The binder, an 84-residue miniprotein, covers two helices and neighboring loops of its target, a ParB/Sulfiredoxin domain-containing protein from the Terrabacteria group. Nothing was assayed: all structures and effects on binding are computed.

Target sequence: MAKTTKKKASTGNSLWKTEPEEHDYPAAYDYLTLMISEKQARAVVSQLRKAPISHRKAKDILRASSLQLLSSDNSHVAKDMRRVETGTLLSPVLLVRAGLDATRPLVVADGYHRICASHHLDENLDIPCRIADLPPR

Starting binder: DEVIELESPRSRMRAKRRGKIILPVVRVRGKEPVVIAVRRKKPREYTVRFRHPKTGELIVLDVRNIPLRELLRELERLVEELAR

Predicted complex (target, then binder):
């Protein structure tokens, strides 16, 4: 069966980079400042940078965040699906939880479309995440 | 959308079709899932891409003269072997 093997050294799972890209953190900051102060957003992003990678399923993230599964025809989801098709690794996602405030959903600070793309493959695939906590009100 | 499912003692595969692309997810017992991208160029001719389950190396195969379902069985077996 196999005719050719190309070798490009990369340590990680089959879909995901081992850590977020540096530009993901400013993007998460920009999003968070719509909801919290700049000082708080800097603290949350600092927390995200230091957080270990943990794994969550796409279906659980969408449910906890109250976000809809976007169609694979959504232009950004489609772009992420094409990355999977070509073997390009996806950046882990950045999540922020509301702590003890059960009325506030999980915040997807970065990676919503990548979560949707993963769900379209298999809703039970693990997604590498860094998770931080919102500061107390 | 067509779904193809295969099962063996140590692994299972579920593949969804998106036009010319077939996207198998192979689950080997006790191992991380492997997502494969299979592009069908024409009947019985494919380009296959996936990451090696241990090293993360991108593997690209050009495969000919095999029906899709048989290709998927061979890919499941290959991933199982690579994951050992």
């Amino acid at each position: 069966m196999a005719k050719t093997t190309k070798k490009k050294a990369s340590t990680g799972n089959s879909l995901w980079k081992t850590e977020p890209e540096e530009h993901d953190y400013p993007a998460a900051y920009d999003y968070l400042t719509l909801m919290i102060s700049e000082k708080q957003a800097r603290a949350v992003v600092s927390q995200l940078r230091k957080a270990p990678i943990s794994h969550r399923k796409a279906k659980d993230i969408l449910r906890a965040s109250s976000l809809q599964l976007l169609s694979s025809d959504n232009s950004h989801v489609a772009k992420d699906m094409r990355r999977v098709e070509t073997g390009t690794l996806l950046s882990p996602v950045l999540l922020v939880r509301a702590g003890l405030d059960a009325t506030r959903p999980l915040v997807v600070a970065d990676g919503y479309h990548r979560i949707c793309a993963s769900h379209h493959l298999d809703e039970n695939l693990d997604i590498p995440c860094r998770i931080a906590d919102l500061p107390p009100r | 959308d067509e779904v193809i499912e295969l099962e063996s003692p140590r692994s299972r595969m579920r593949a969804k079709r998106r036009g010319k692309i077939i996207l198998p997810v192979v689950r080997v017992r006790g191992k991380e899932p492997v997502v494969i991208a299979v592009r069908r160029k024409k009947p019985r001719e494919y380009t296959v891409r996936f990451r090696h389950p241990k090293t993360g190396e991108l593997i690209v195969l050009d495969v000919r003269n095999i029906p899709l379902r048989e290709l998927l069985r061979e890919l499941e077996r290959l991933v199982e072997e690579l994951a050992r």

Initially, binder Ile21, Leu23 and Ala37 lie against target Glu85 and Leu121, with polar contacts around them. Each mutant is built on and compared with the template, the best design so far. Replacements always refer to the binder.

R51L/E57L likely disfavors complex formation strongly, and no reliable pose emerges. In the template, strand residue Arg51 hydrogen-bonds to the backbone of target Gly87 and touches Leu89, while Glu57 only grazes the target. Leucine cannot form that bond, but the two replacements are not separated.

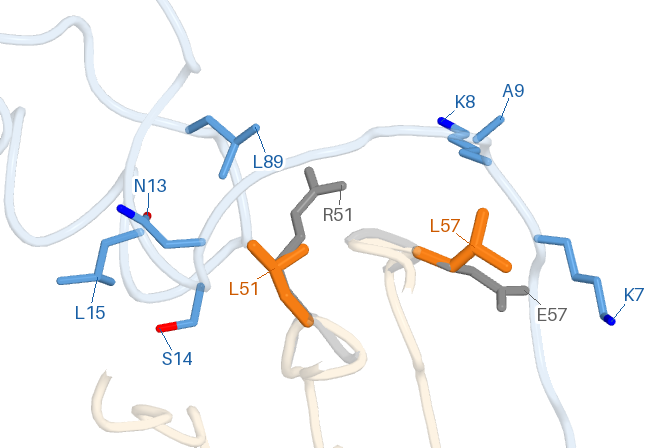
R51L/E57L on the template pose near target Gly87's neighbor Leu89 and Ser14, with old side chains gray, new ones orange and target residues blue. Here and below, any dashes link polar atoms that lie close in one sampled model; the description keeps to bonds found in a majority of the models.

Mutant E32Q/L61F gives predicted affinity parity. Glutamine removes a loop charge near the like-charged target Asp126, and strand residue Phe61 finds no steady partner. Relieving that repulsion brings no evident benefit here.

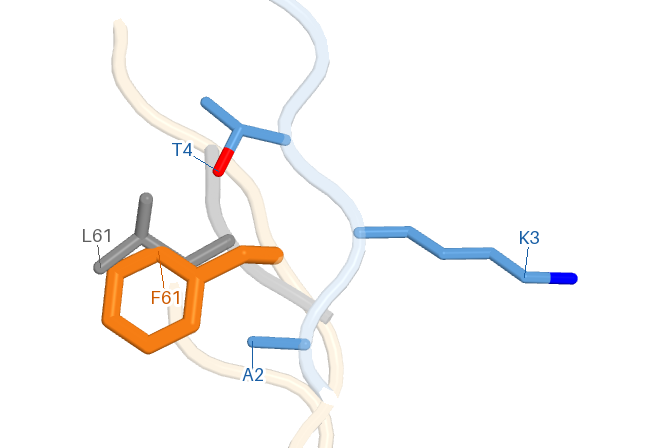
L61F beside target Ala2, Lys3 and Thr4.

If tested, R18T/P33Y should fall far behind the template. Its pose is unresolved. Strand residue Arg18 had hydrogen-bonded to target Ser72 and rested on Met81, while loop residue Pro33 bonded through its backbone to Ser14 and touched Leu125. Disturbing either anchor could be responsible.

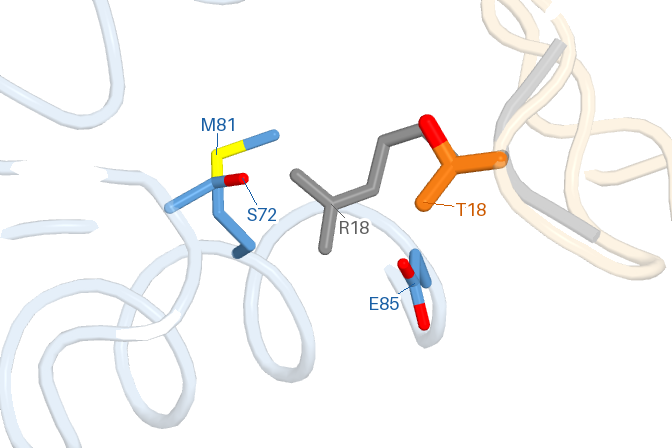
R18T on the template pose, with target Ser72, Met81 and Glu85.

The prediction for V25I/L61V/L75M is that binding is sharply down, with no dependable pose. Strand residues Val25 and Leu61 had only brushed the target, and helical Leu75 touched target Met1. These modest contacts do not explain the loss.

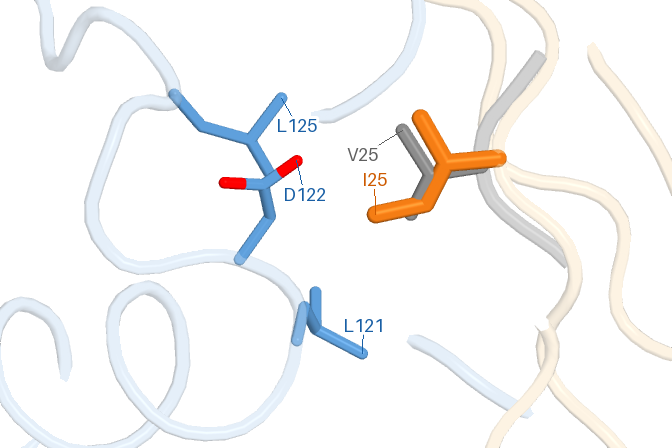
V25I on the template pose, with target Leu121, Asp122 and Leu125.

Under L23E/E32D, modelled binding is much worse, and the binder cannot be placed reliably. Leu23, on the second strand, had rested against target Leu121. A carboxylate plausibly suits this hydrophobic spot poorly, especially near target Glu85, although shortening the loop acid at 32 may also contribute.

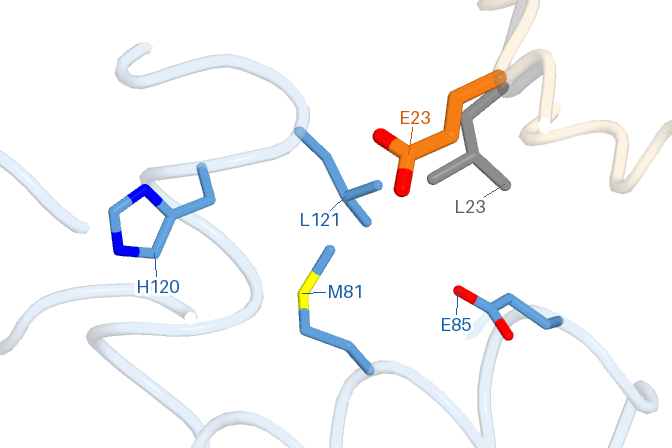
L23E on the template pose, with target Met81, Glu85, His120 and Leu121.

L23Y likely favors complex formation and becomes the template. Where leucine reached only target Leu121, tyrosine also lies against Met81, Val84 and Glu85 and hydrogen-bonds to the Met81 backbone. A ring spanning both helices, tipped with a hydroxyl, probably explains the gain. The pose shifts: binder Asp1 gains a hydrogen bond to target Ser72, and binder Lys16 loses its bond to target His120.

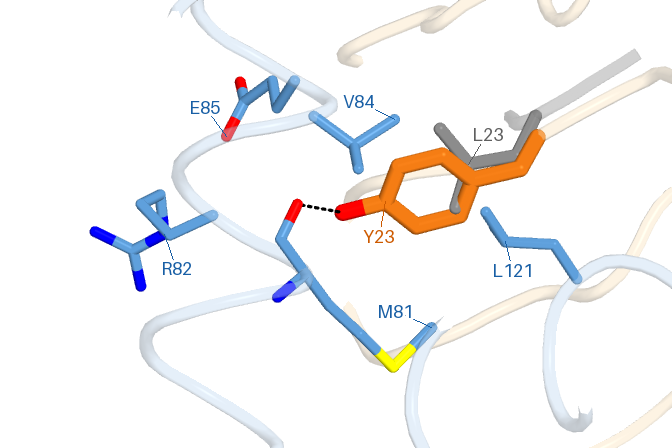
L23Y among target Met81, Arg82, Val84, Glu85 and Leu121.

Mutant I21V/E32A/R40E gives a predicted affinity gain and is carried forward. Val21 keeps the strand's contact with target Glu85, Ala32 skims Gly12 where glutamate skimmed residues 10–13, and position 40 has no steady partner before or after. Like-charge approaches of binder Asp1 to target Asp73 and binder Arg18 to target Arg82 disappear. That may help, but no single replacement can be credited.

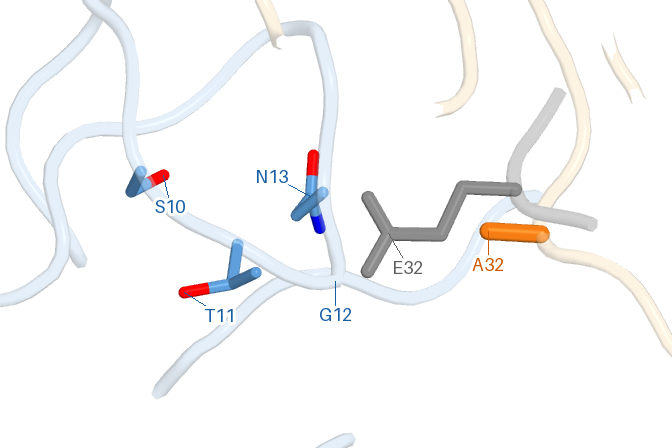
E32A beside target Ser10, Thr11, Gly12 and Asn13.

If tested, S8I/E74A should come out ahead of the template, which it replaces. Neither loop position 8 nor helix position 74 contacts the target steadily, before or after, so the effect seems indirect. The backbone of binder Asp1 now bonds to target Ser72 and Asp73, and binder Val3 meets target His120, while the Tyr23 ring leaves target Met81 and binder Val35 leaves target Leu121.

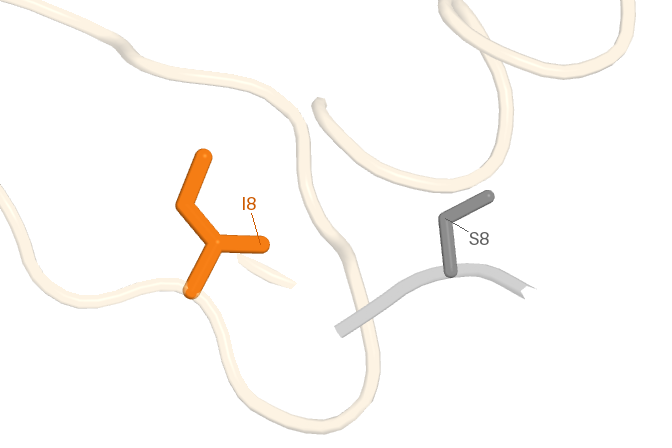
S8I, with the old binder laid onto the new pose and no target residue close enough to draw.

For R18P, the forecast is steeply reduced binding. Arg18 had hydrogen-bonded to the backbone of target Ser72, formed a salt bridge with Asp73 and rested on Met81. Proline holds none of these contacts, and the pose shifts. Lacking an amide hydrogen, it may also distort the first strand.

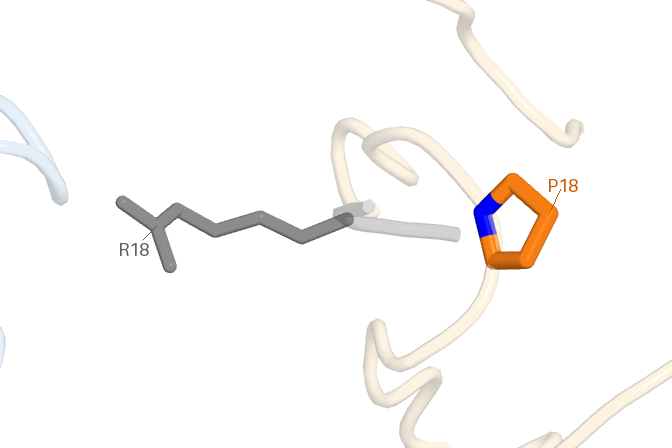
R18P, with the old binder laid onto the new pose and no target residue close enough to draw.

Under R18L/G56N/E57M, computed binding is essentially unaffected. Leu18 gives up arginine's polar bonds but lies against target Ser72 and Met81, while Asn56 and Met57 on the fifth strand pick up target Gly12 and Lys6. Unless these compensate, nonpolar contact and an intact strand seem to matter more than charge at 18.

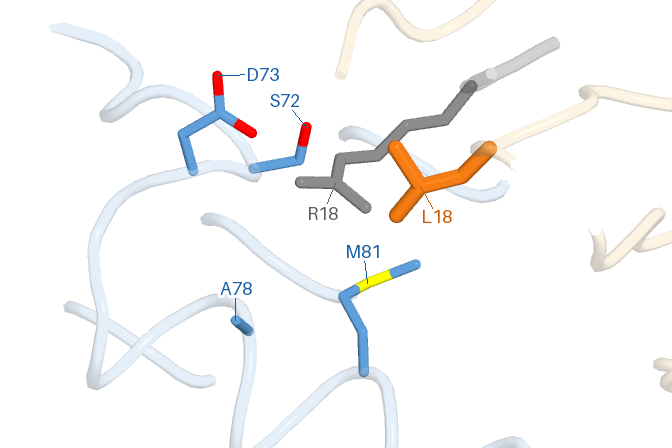
R18L with target Ser72, Asp73, Ala78 and Met81.

E80A likely leaves complex formation unaffected. Neither side chain at this helix position engages the target steadily.

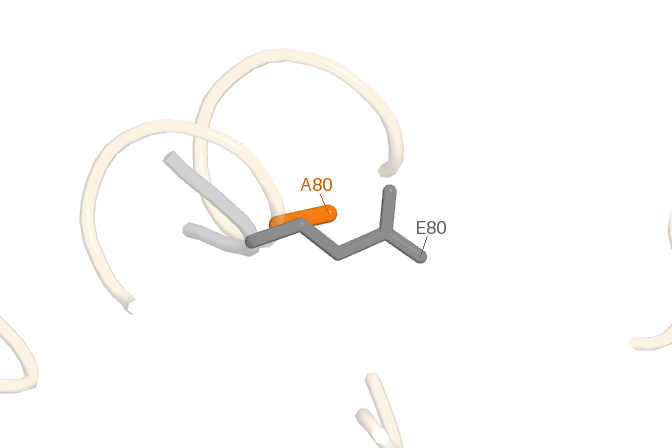
E80A, with no target residue close enough to draw.

Mutant R14K/Y23W/R51Y gives a large predicted affinity loss. The pose shifts, and none of the new strand residues holds a steady contact. Arg14 had only grazed target Asp122, but Tyr23 and Arg51 were both well engaged. Tryptophan, bulkier and without a hydroxyl, may fit poorly at 23, though it is not tested alone.

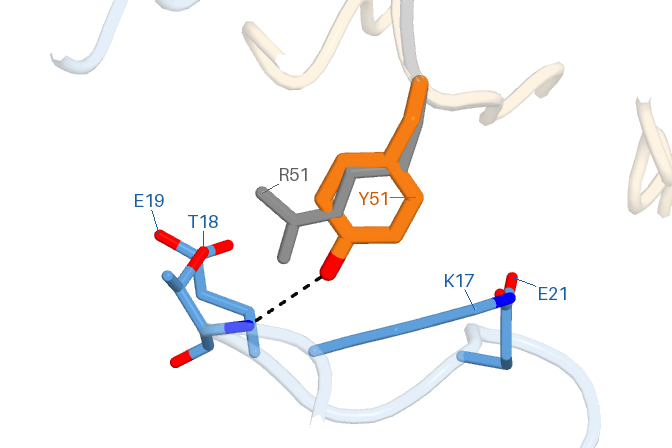
R51Y, with the old binder laid onto the new pose, near target Lys17, Thr18, Glu19 and Glu21.

If tested, R51K/E57N/L58N should finish about level with the template. In a shifted pose, Lys51 keeps target Ser14 but loses Leu89 and the Gly87 bond. Asn57 loses a faint contact, and Asn58 gives up leucine's contact with target Gly87. This edge of the interface appears forgiving.

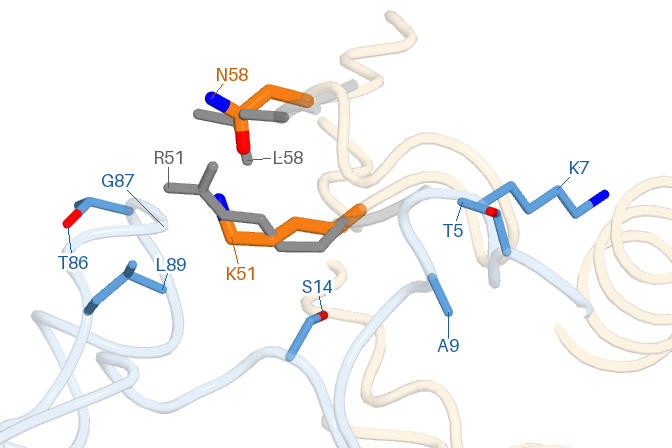
R51K/L58N near target Ser14, Thr86, Gly87 and Leu89.

The prediction for R51W is that binding is flat. Tryptophan keeps target Ser14 and Leu89, touches Gly87 and residues 7–9, and hydrogen-bonds to the backbone of Ser14 instead of Gly87. The wider contact may merely offset what arginine supplied.

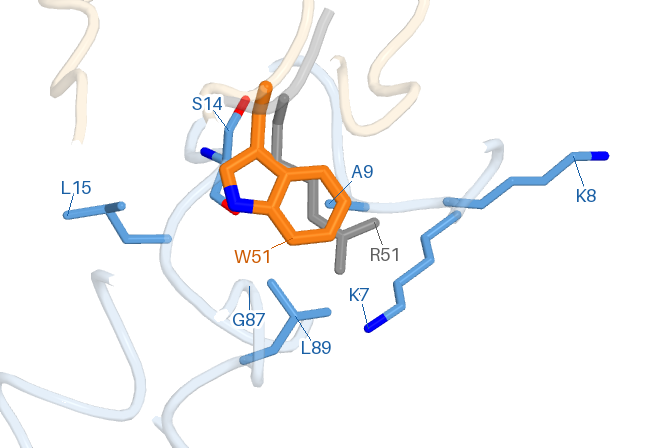
R51W among target Lys7, Lys8, Ala9, Ser14, Gly87 and Leu89.

Under V21H/A37R/L61I, modelled binding is far worse, and no trustworthy pose remains. Val21 and Ala37, on adjacent strands, had both sat against target Glu85, whereas Leu61 had no steady partner. Larger side chains probably crowd this close approach, even though arginine complements glutamate in charge.

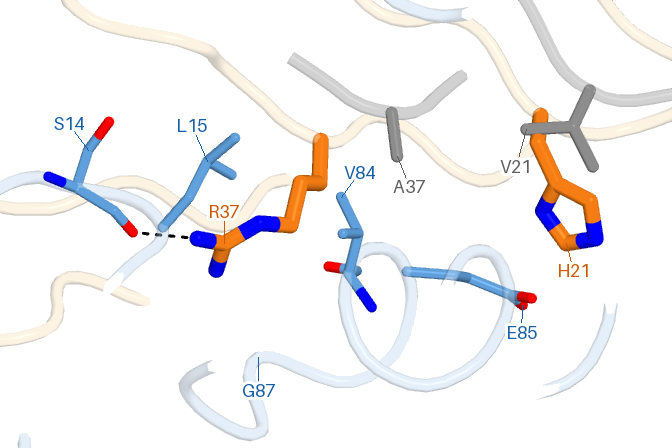
V21H/A37R near target Val84, Glu85 and Gly87.

D1G/V60H likely leaves complex formation unchanged. Gly1 retains aspartate's bonds to target Ser72 and Asp73, which use the binder's backbone and so need no side chain. Strand position 60 remains without a steady partner.

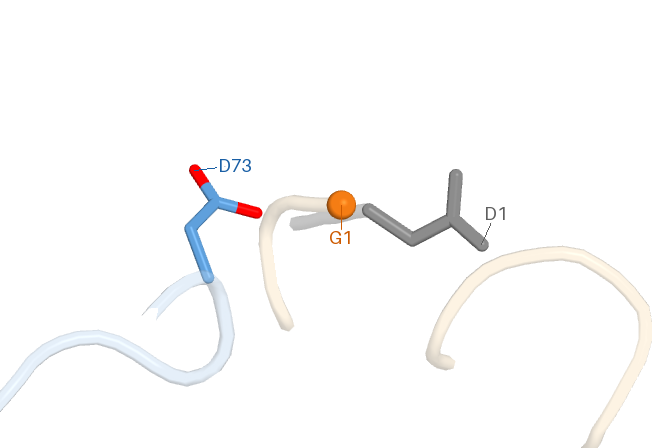
D1G beside target Asp73.

Mutant Y23L/A32E/R39Q gives a predicted affinity loss. Leu23 keeps target Glu85 and Leu121 but loses Val84 and the Met81 hydrogen bond. Glu32 touches target Asn13 instead of Gly12, and Gln39 drops both a salt bridge to target Glu85 and a like-charge approach to Arg82. The loss agrees with the earlier benefit of tyrosine, though all three replacements may contribute.

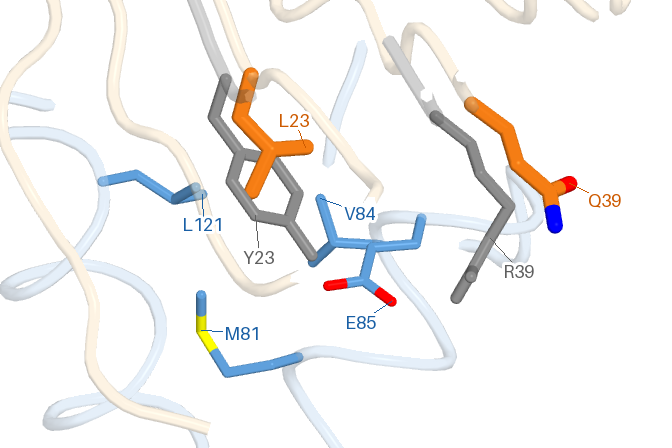
Y23L/R39Q with target Met81, Val84, Glu85 and Leu121.

The best design overall carries S8I/I21V/L23Y/E32A/R40E/E74A. It is predicted to bind far better than the starting binder, with a confidently modelled interface.

Final binder: DEVIELEIPRSRMRAKRRGKVIYPVVRVRGKAPVVIAVREKKPREYTVRFRHPKTGELIVLDVRNIPLRELLRALERLVEELAR

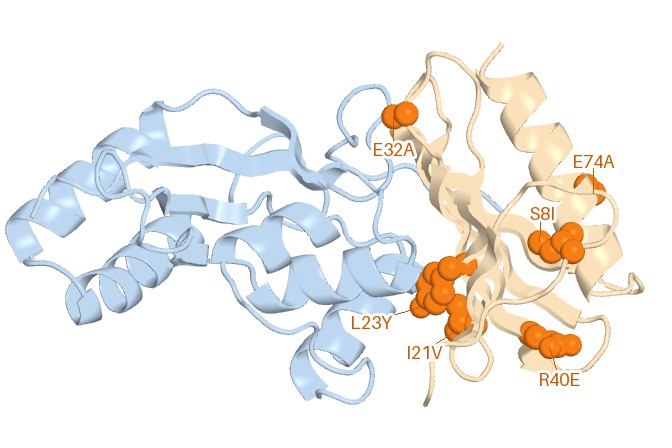
The final complex, with the target pale blue, the binder pale orange and side chains that differ from the start as orange spheres.

Against this target, the predictions favor tyrosine at binder position 23, covering target Val84, Glu85 and Leu121 and bonding to the Met81 backbone. This is the only improvement traced to a single replacement. They also favor compact nonpolar residues at 21 and 37 against target Glu85, and a side chain at 18 that reaches target Ser72 and Met81, such as arginine or leucine. Position 51 accepts arginine, lysine or tryptophan, all long hydrogen-bond donors, while position 1 works through its backbone.

The best design also retains salt bridges from binder Arg27 and Arg39 to target Asp122 and Glu85, and nonpolar contacts from binder Pro33 and Val35 to target Leu125, although their separate worth is unknown. Proline at 18 is the clearest thing to avoid. On evidence from combined replacements only, the predictions also disfavor glutamate or tryptophan at 23, bulky polar residues at 21 and 37, and leucine or tyrosine at 51.